# Designing a minibinder for ClpS

The target is the ATP-dependent Clp protease adapter protein ClpS from Phycisphaerales.

Target sequence: MVTAAPRSKTDTRNRTKQPRLWHVILLDDDHHTYEYVIEMMMLVFAHSIERGFEIAETVDSEGRAICLTTHLELAELKREQMTSLGPDPRMEESAGPMTVLLEPADDGDDA

Starting binder sequence: MKNKVKLDSLDAKEDGLLSYLKLVEWAIKNEKENPIVYGLAVMGRVMVKKRIKEVREEKKRKAKQ

Predicted structure:
Amino acid sequence: MVTAAPRSKTDTRNRTKQPRLWHVILLDDDHHTYEYVIEMMMLVFAHSIERGFEIAETVDSEGRAICLTTHLELAELKREQMTSLGPDPRMEESAGPMTVLLEPADDGDDA
Amino acid sequence: MKNKVKLDSLDAKEDGLLSYLKLVEWAIKNEKENPIVYGLAVMGRVMVKKRIKEVREEKKRKAKQ
Repeated sequence: MVTAAPRSKTDTRNRTKQPRLWHVILLDDDHHTYEYVIEMMMLVFAHSIERGFEIAETVDSEGRAICLTTHLELAELKREQMTSLGPDPRMEESAGPMTVLLEPADDGDDA
Repeated sequence: MKNKVKLDSLDAKEDGLLSYLKLVEWAIKNEKENPIVYGLAVMGRVMVKKRIKEVREEKKRKAKQ
């Protein structure tokens, strides 16, 4: 007879706990240029021009890229900074910022 | 994304850094009422001037080889 499920209360704890680290993710679109993305990486994240180019290539080829992985408060600030840059002045059809997502980077239970 | 660029030479790196320098200097002059952009631009100018100097020194070193 199996009357007690071995389910631990830690499973519900994991689902309700804020992750320690979050990815700041930039999504591709057709309304911003490579230069805009590279400049965003240097301006917002202080990435080198080389790292900014790598991130831009990843956005272009994969549709998305991680710009930084950090704790939630800074990740939220970075998203706000990125969206404050607005449209790409090099493109008439650019009407606003690129899309930025925050996604959990870990499951919140690693040491 | 549009207008893919290449960063495959020191000249291309310098050109990109100089374009960015123009952007941050414009922002310092014109975005004073946006403290988010202004503060980022002030810090960005310091960093990019240092990087431009480094790239120019590397170009000079390679030109002597």

All structures and binding effects here are model predictions, and experiments might show something different.

## Mutant 1

Problem: What does Lys4→Glu + Leu23→Gln in the binder do to binding?

Solution: Predicted binding becomes much weaker. In the template, meaning the best design so far, binder Lys4 rests against target Tyr34 and binder Leu23 against target Glu39. The mutant has no reliable pose, but both new side chains may be poorly suited to these acidic surroundings. The starting design remains the template until a mutant beats it.

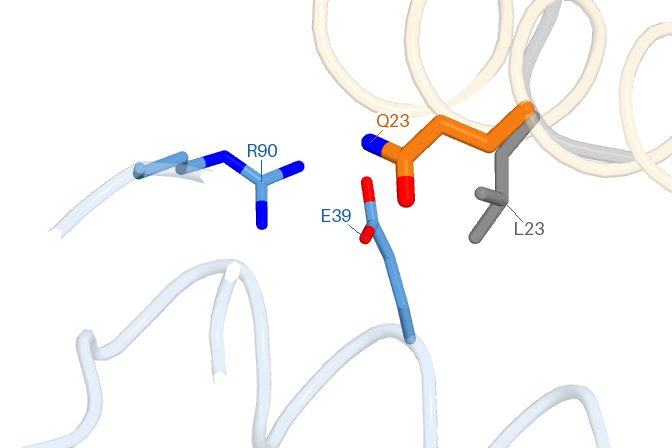
Leu23→Gln, overlaid on the template's pose near target Glu39 and Arg90, with the old side chain gray, the new one orange and target residues blue. These views use one predicted model apiece and draw its polar contacts as dashes; a bond that most other predictions lack is treated as absent in the text.

## Mutant 2

Problem: Is Lys4→Leu + Ile36→Val worth making?

Solution: Probably not; binding is predicted to fall sharply. Leucine removes the charge from the binder's N-terminal loop, while valine shortens a second-helix side chain that meets target Gln81. No dependable pose emerges to show which matters.

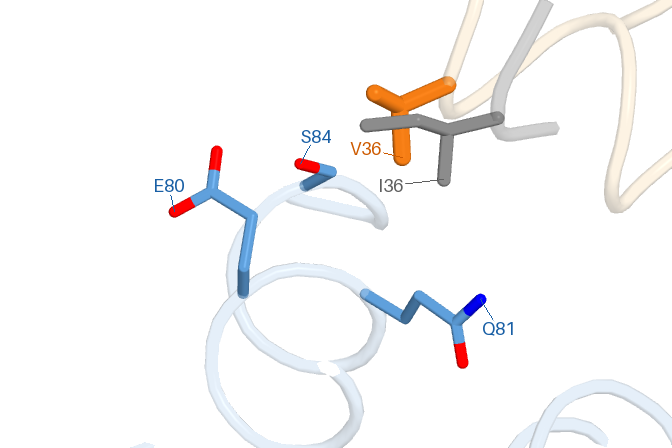
Ile36→Val beside target Glu80, Gln81 and Ser84.

## Mutant 3

Problem: Does the Leu7→Val + Lys13→Tyr mutant bind less well than the template?

Solution: Yes, far less well in the prediction. Binder Leu7 lies against target Ile49, Glu50 and Phe53, and binder Lys13, in the first helix, forms a salt bridge with that glutamate. Valine has less reach and tyrosine cannot supply the charge, though the uncertain pose leaves these as inferences.

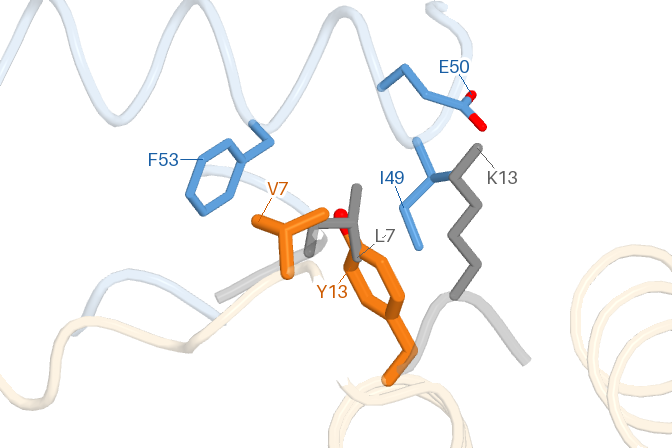
Leu7→Val + Lys13→Tyr with target Ile49, Glu50 and Phe53.

## Mutant 4

Problem: What consequence does Met1→Leu + Lys4→Met have for binding?

Solution: Computed binding becomes weaker. Binder Met1 nestles among target Tyr34, Val37, Ala56, Val59 and Asp60, with its backbone hydrogen-bonded to target Asp28 and Asp29. Leucine keeps all this and adds a backbone hydrogen bond to target Asp60, while binder Met4 still touches target Tyr34. The contacts do not explain the decline.

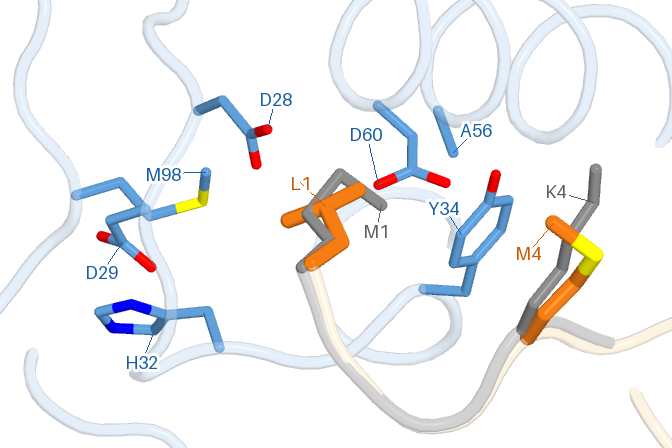
Met1→Leu + Lys4→Met among target Asp28, Asp29, Tyr34, Ala56 and Asp60.

## Mutant 5

Problem: Would Leu7→Lys + Leu40→Met pay off?

Solution: Probably not; a large loss of binding is expected. Binder Lys7 gives up target Ile49 and Glu50 and only grazes Phe53. In the second helix, binder Met40 keeps target Leu43 and Gln81 and adds Val44. Lost hydrophobic packing at position 7 is the likelier cause, and a new salt bridge from binder Lys4 to target Asp60 does not rescue the mutant.

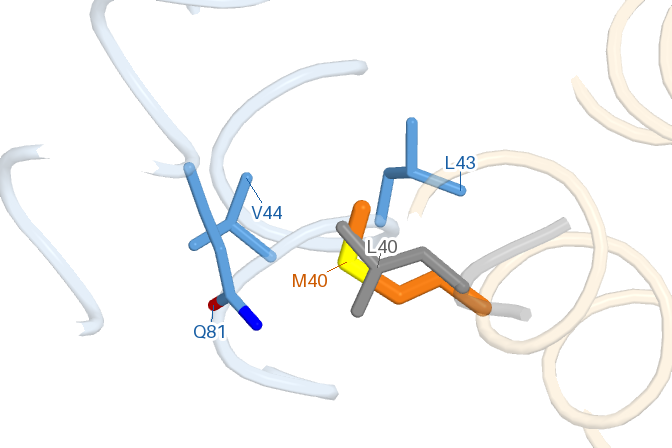
Leu40→Met next to target Leu43, Val44 and Gln81.

## Mutant 6

Problem: Is binding poorer with Lys4→Ile + Val5→Phe?

Solution: Yes, much poorer, according to the model. Binder Val5 fits against the rings of target Tyr34 and Phe53. A phenylalanine might crowd them, but the mutant cannot be placed reliably, and the neighboring lysine is lost too.

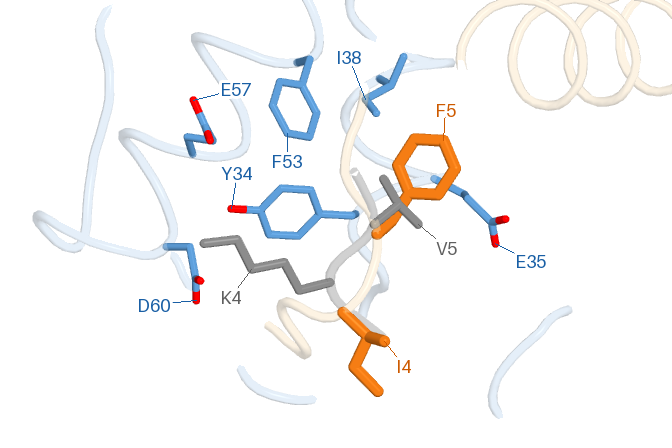
Lys4→Ile + Val5→Phe near target Tyr34, Phe53 and Glu57.

## Mutant 7

Problem: How does Lys4→Tyr + Leu23→Ile affect binding?

Solution: Predicted binding weakens greatly. Tyrosine could in principle stack on target Tyr34, and isoleucine keeps the size of the leucine facing target Glu39, yet no convincing complex forms. Losing a positive charge near target Glu57 and Asp60 may contribute.

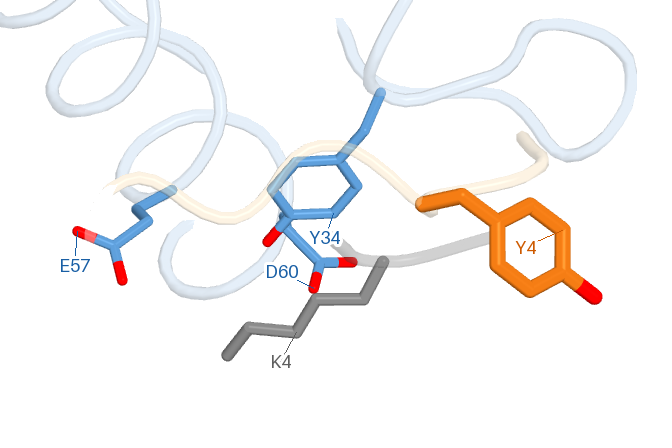
Lys4→Tyr, superimposed on the template's pose, with target Tyr34, Glu57 and Asp60.

## Mutant 8

Problem: Is Met1→Tyr + Ser19→His worth a try?

Solution: Probably not; the model expects a steep drop in binding. A rigid ring may not fit where the binder's flexible Met1 reaches target Val37, Ala56 and Val59. Histidine also replaces a small first-helix serine that hydrogen-bonds to target Glu35. The pose is too uncertain to separate these effects.

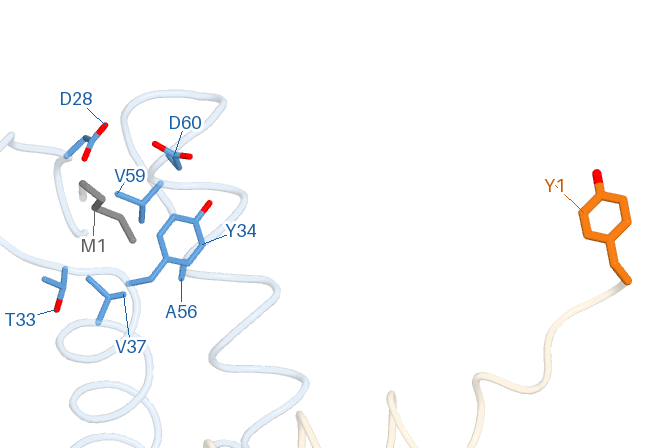
Met1→Tyr, placed on the template's pose, among target Tyr34, Val37, Ala56, Val59 and Asp60.

## Mutant 9

Problem: Does Met1→Tyr + Leu40→Ile leave the binder worse off than the template?

Solution: Yes, predicted binding is far weaker, again without a trustworthy pose. Isoleucine moves the branch point of the side chain facing target Leu43 and Gln81. Binder Tyr1 has now fared badly with different partners, which casts suspicion on the ring without isolating it.

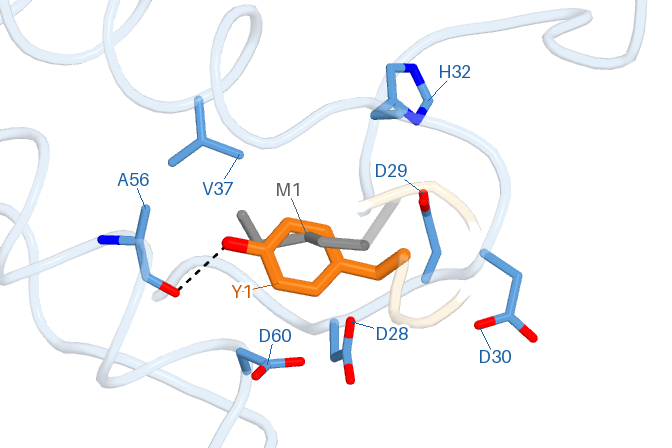
Met1→Tyr near target Asp28, Asp29, Val37, Ala56 and Asp60.

## Mutant 10

Problem: What happens to binding with Met1→Thr + Arg51→His?

Solution: It becomes much weaker in the model. Binder Thr1 keeps the backbone hydrogen bonds and makes a hydrogen bond to target Asp60, but loses all of methionine's packing. In the second helix, binder His51 has no lasting contact, whereas arginine formed a salt bridge with target Glu50. Either loss could matter, and the terminal hydrogen bonds do not appear to make up for them.

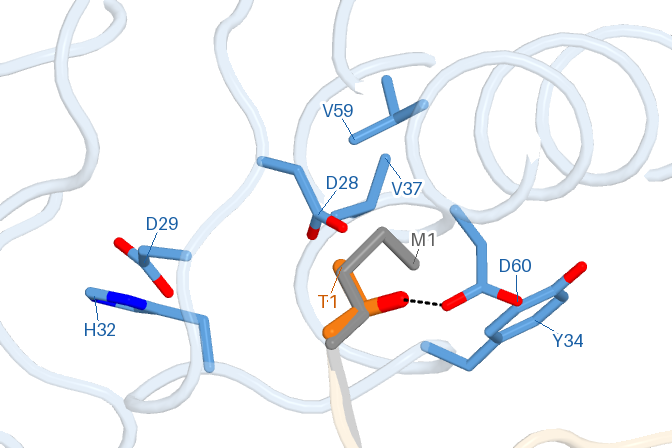
Met1→Thr with target Asp28, Asp29, Tyr34, Val37, Val59 and Asp60.

## Mutant 11

Problem: Is Leu7→Met + Tyr20→Phe worth making?

Solution: Probably, yes. A gain in binding is predicted. Binder Met7 stays against target Ile49 and Phe53 but leaves Glu50. In the first helix, binder Phe20 retains target Glu39, Met42 and Leu43, giving up tyrosine's hydrogen bond to the Leu43 backbone. Both side chains may suit these largely nonpolar patches better, though neither can be credited alone. Both swaps enter the template.

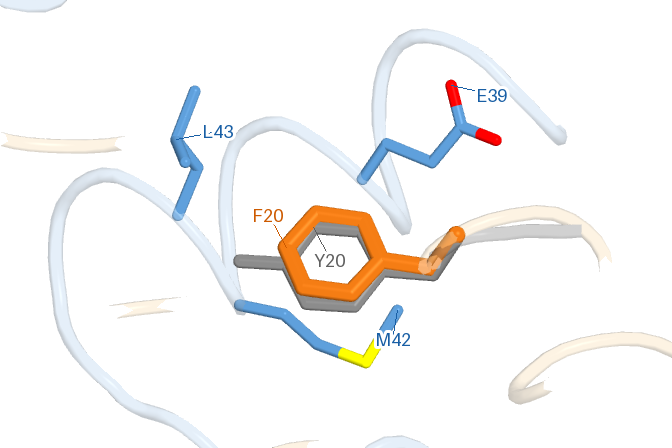
Tyr20→Phe against target Glu39, Met42 and Leu43.

## Mutant 12

Problem: Does the Leu23→Met + Ala41→Glu mutant bind less well than the template?

Solution: Yes, it is predicted to bind less well. Binder position 23 shifts from target Glu39 to Pro89 and Arg90. Binder Glu41 presses on target Leu43, which alanine only brushed, while binder Leu40 loses its contact there. Putting a charge against this hydrophobic residue may cost more than is gained elsewhere, including a salt bridge from binder Lys4 to target Glu57.

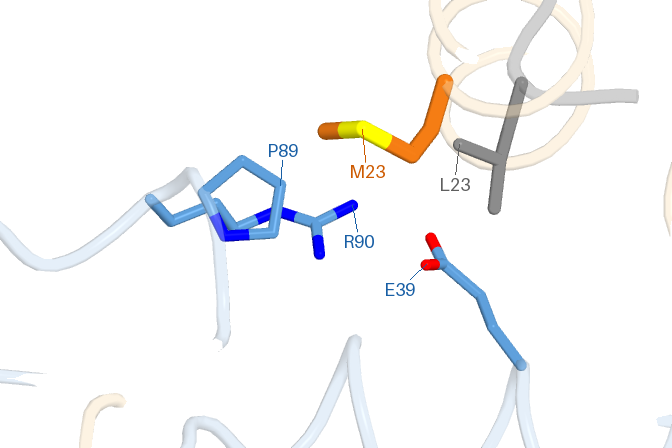
Leu23→Met with target Glu39, Pro89 and Arg90.

## Mutant 13

Problem: What consequence does Met1→Trp + Phe20→His have for binding?

Solution: Computed binding becomes far weaker, and the pose is unresolved. Tryptophan, like tyrosine, may be too bulky for the site holding binder Met1. Histidine keeps a ring at position 20 but offers target Met42 and Leu43 a more polar partner.

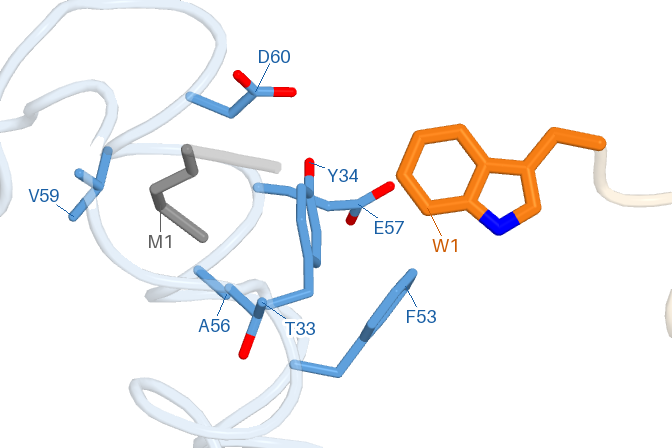
Met1→Trp, overlaid on the template's pose, near target Tyr34, Phe53, Ala56, Val59 and Asp60.

## Mutant 14

Problem: Would Lys4→Arg + Leu40→Arg be worthwhile?

Solution: Probably not; binding is predicted to drop heavily. Arginine preserves the charge at binder position 4 but introduces one at position 40, where leucine contacts target Leu43, Val44 and Gln81. That looks like the harsher swap, although no reliable pose confirms it.

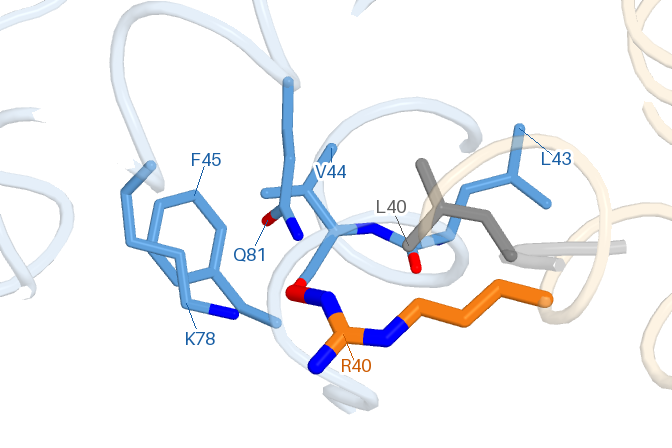
Leu40→Arg beside target Leu43, Val44, Phe45, Lys78 and Gln81.

## Mutant 15

Problem: Is binding poorer with Asn3→Gly + Leu23→Tyr?

Solution: No, it is predicted to be better. Binder Gly3 drops asparagine's contact with target Thr33 and only skims Tyr34 and Glu35. Binder Tyr23 sits loosely near target Glu39, Leu43 and Leu85, where leucine had firmer contact with Glu39. Elsewhere, binder Val37 gains target Ser84. These contacts hardly explain the gain, though glycine may let the loop settle more comfortably. Both swaps join the template.

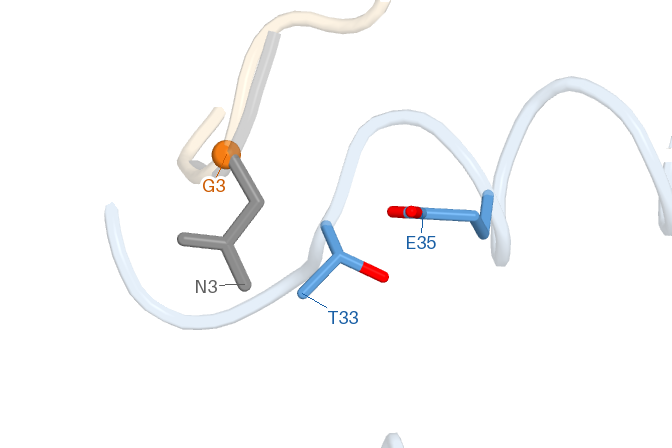
Asn3→Gly near target Thr33 and Glu35.

## Mutant 16

Problem: How does Phe20→Arg + Ile36→His change binding?

Solution: Predicted binding weakens greatly. Binder Arg20 might pair with target Glu39, but it removes the ring covering target Met42 and Leu43. Histidine replaces the binder isoleucine lying along target Glu80, Gln81 and Ser84. Both swaps sacrifice hydrophobic surface, a plausible reason why no clear pose appears.

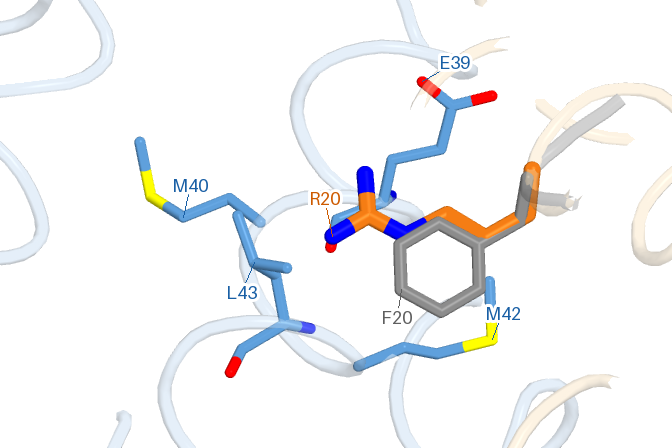
Phe20→Arg, superimposed on the template's pose, with target Glu39, Met40, Met42 and Leu43.

## Mutant 17

Problem: Is Leu17→Ala + Phe20→Leu worth it?

Solution: Probably not; binding is expected to fall. In the first helix, binder Ala17 scarcely reaches target Ile49, which leucine rested against. Binder Leu20 keeps phenylalanine's partners with a smaller side chain. Binder Tyr23 gains contact with target Leu43 as binder Leu40 loses it. Thinner hydrophobic coverage may explain the decline.

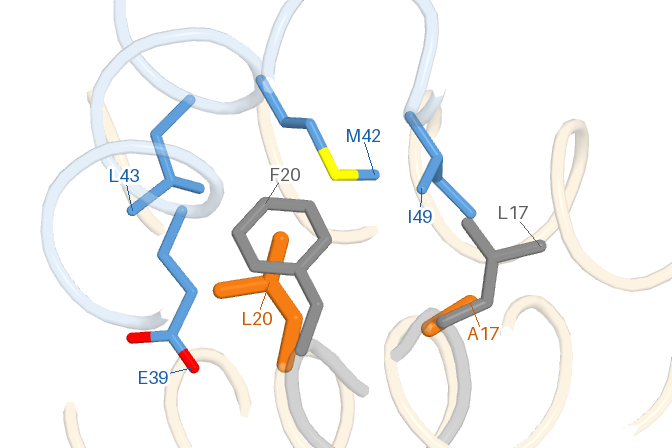
Leu17→Ala + Phe20→Leu with target Glu39, Met42, Leu43 and Ile49.

## Mutant 18

Problem: Does the Lys4→Ile + Leu17→Val mutant bind less well than the template?

Solution: Yes, less well in the prediction. Binder Ile4 still touches target Tyr34 but cannot form the salt bridge that this template's lysine makes with target Glu57. Binder Val17 keeps target Ile49, while binder Val5 slips off target Phe53. A looser hold by the loop may be responsible, though the shorter side chain at position 17 could contribute.

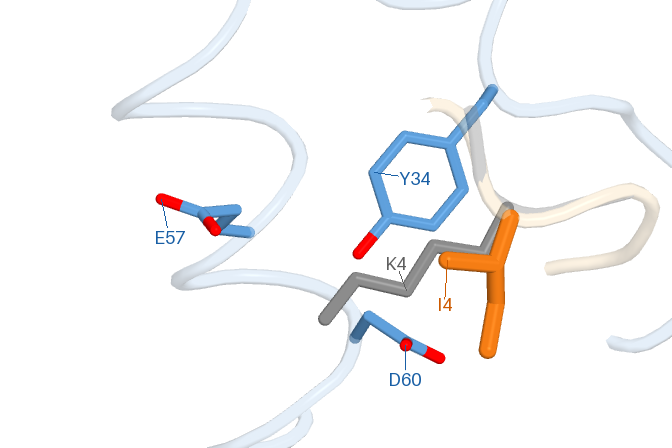
Lys4→Ile near target Tyr34, Glu57 and Asp60.

## What ClpS wants from a binder

The best design is mutant 15, which carries Asn3→Gly + Leu7→Met + Tyr20→Phe + Leu23→Tyr. It is predicted to bind far better than the starting design, with a confidently modelled interface.

Final binder sequence: MKGKVKMDSLDAKEDGLLSFLKYVEWAIKNEKENPIVYGLAVMGRVMVKKRIKEVREEKKRKAKQ

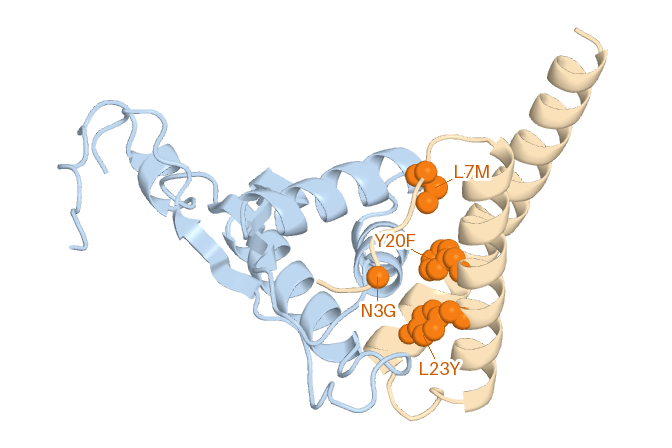
The whole final complex, with the target pale blue, the binder pale orange and side chains that differ from the start as orange spheres.

Because the swaps come in pairs, the preferences at single positions are inferences. In the binder's N-terminal loop, the predictions favor a flexible, hydrophobic Met1 reaching target Val37, Ala56 and Val59, with the backbone of binder Met1 and Lys2 hydrogen-bonded to target Asp28, Asp29, His32 and Tyr34. They also favor keeping binder Lys4 by target Tyr34 and Glu57, a compact Val5 by target Tyr34 and Phe53, and a long nonpolar Met7 by target Ile49 and Phe53.

On the binder's helices, they favor hydrophobic side chains: Leu17 on target Ile49, Phe20 on target Met42 and Leu43, Ile36 along target Gln81 and Ser84, and Leu40 on target Leu43 and Val44. Binder Lys13 and Arg51 supply positive charges for target Glu50, and binder Ser19 hydrogen-bonds to target Glu39. Binder Gly3 and Tyr23 are favored as a pair, although they make little direct contact.

The predictions argue against aromatic or short polar residues at binder position 1, replacing Lys4, shortening Leu17, and putting charges at positions 7, 20 or 40, which face hydrophobic parts of the target.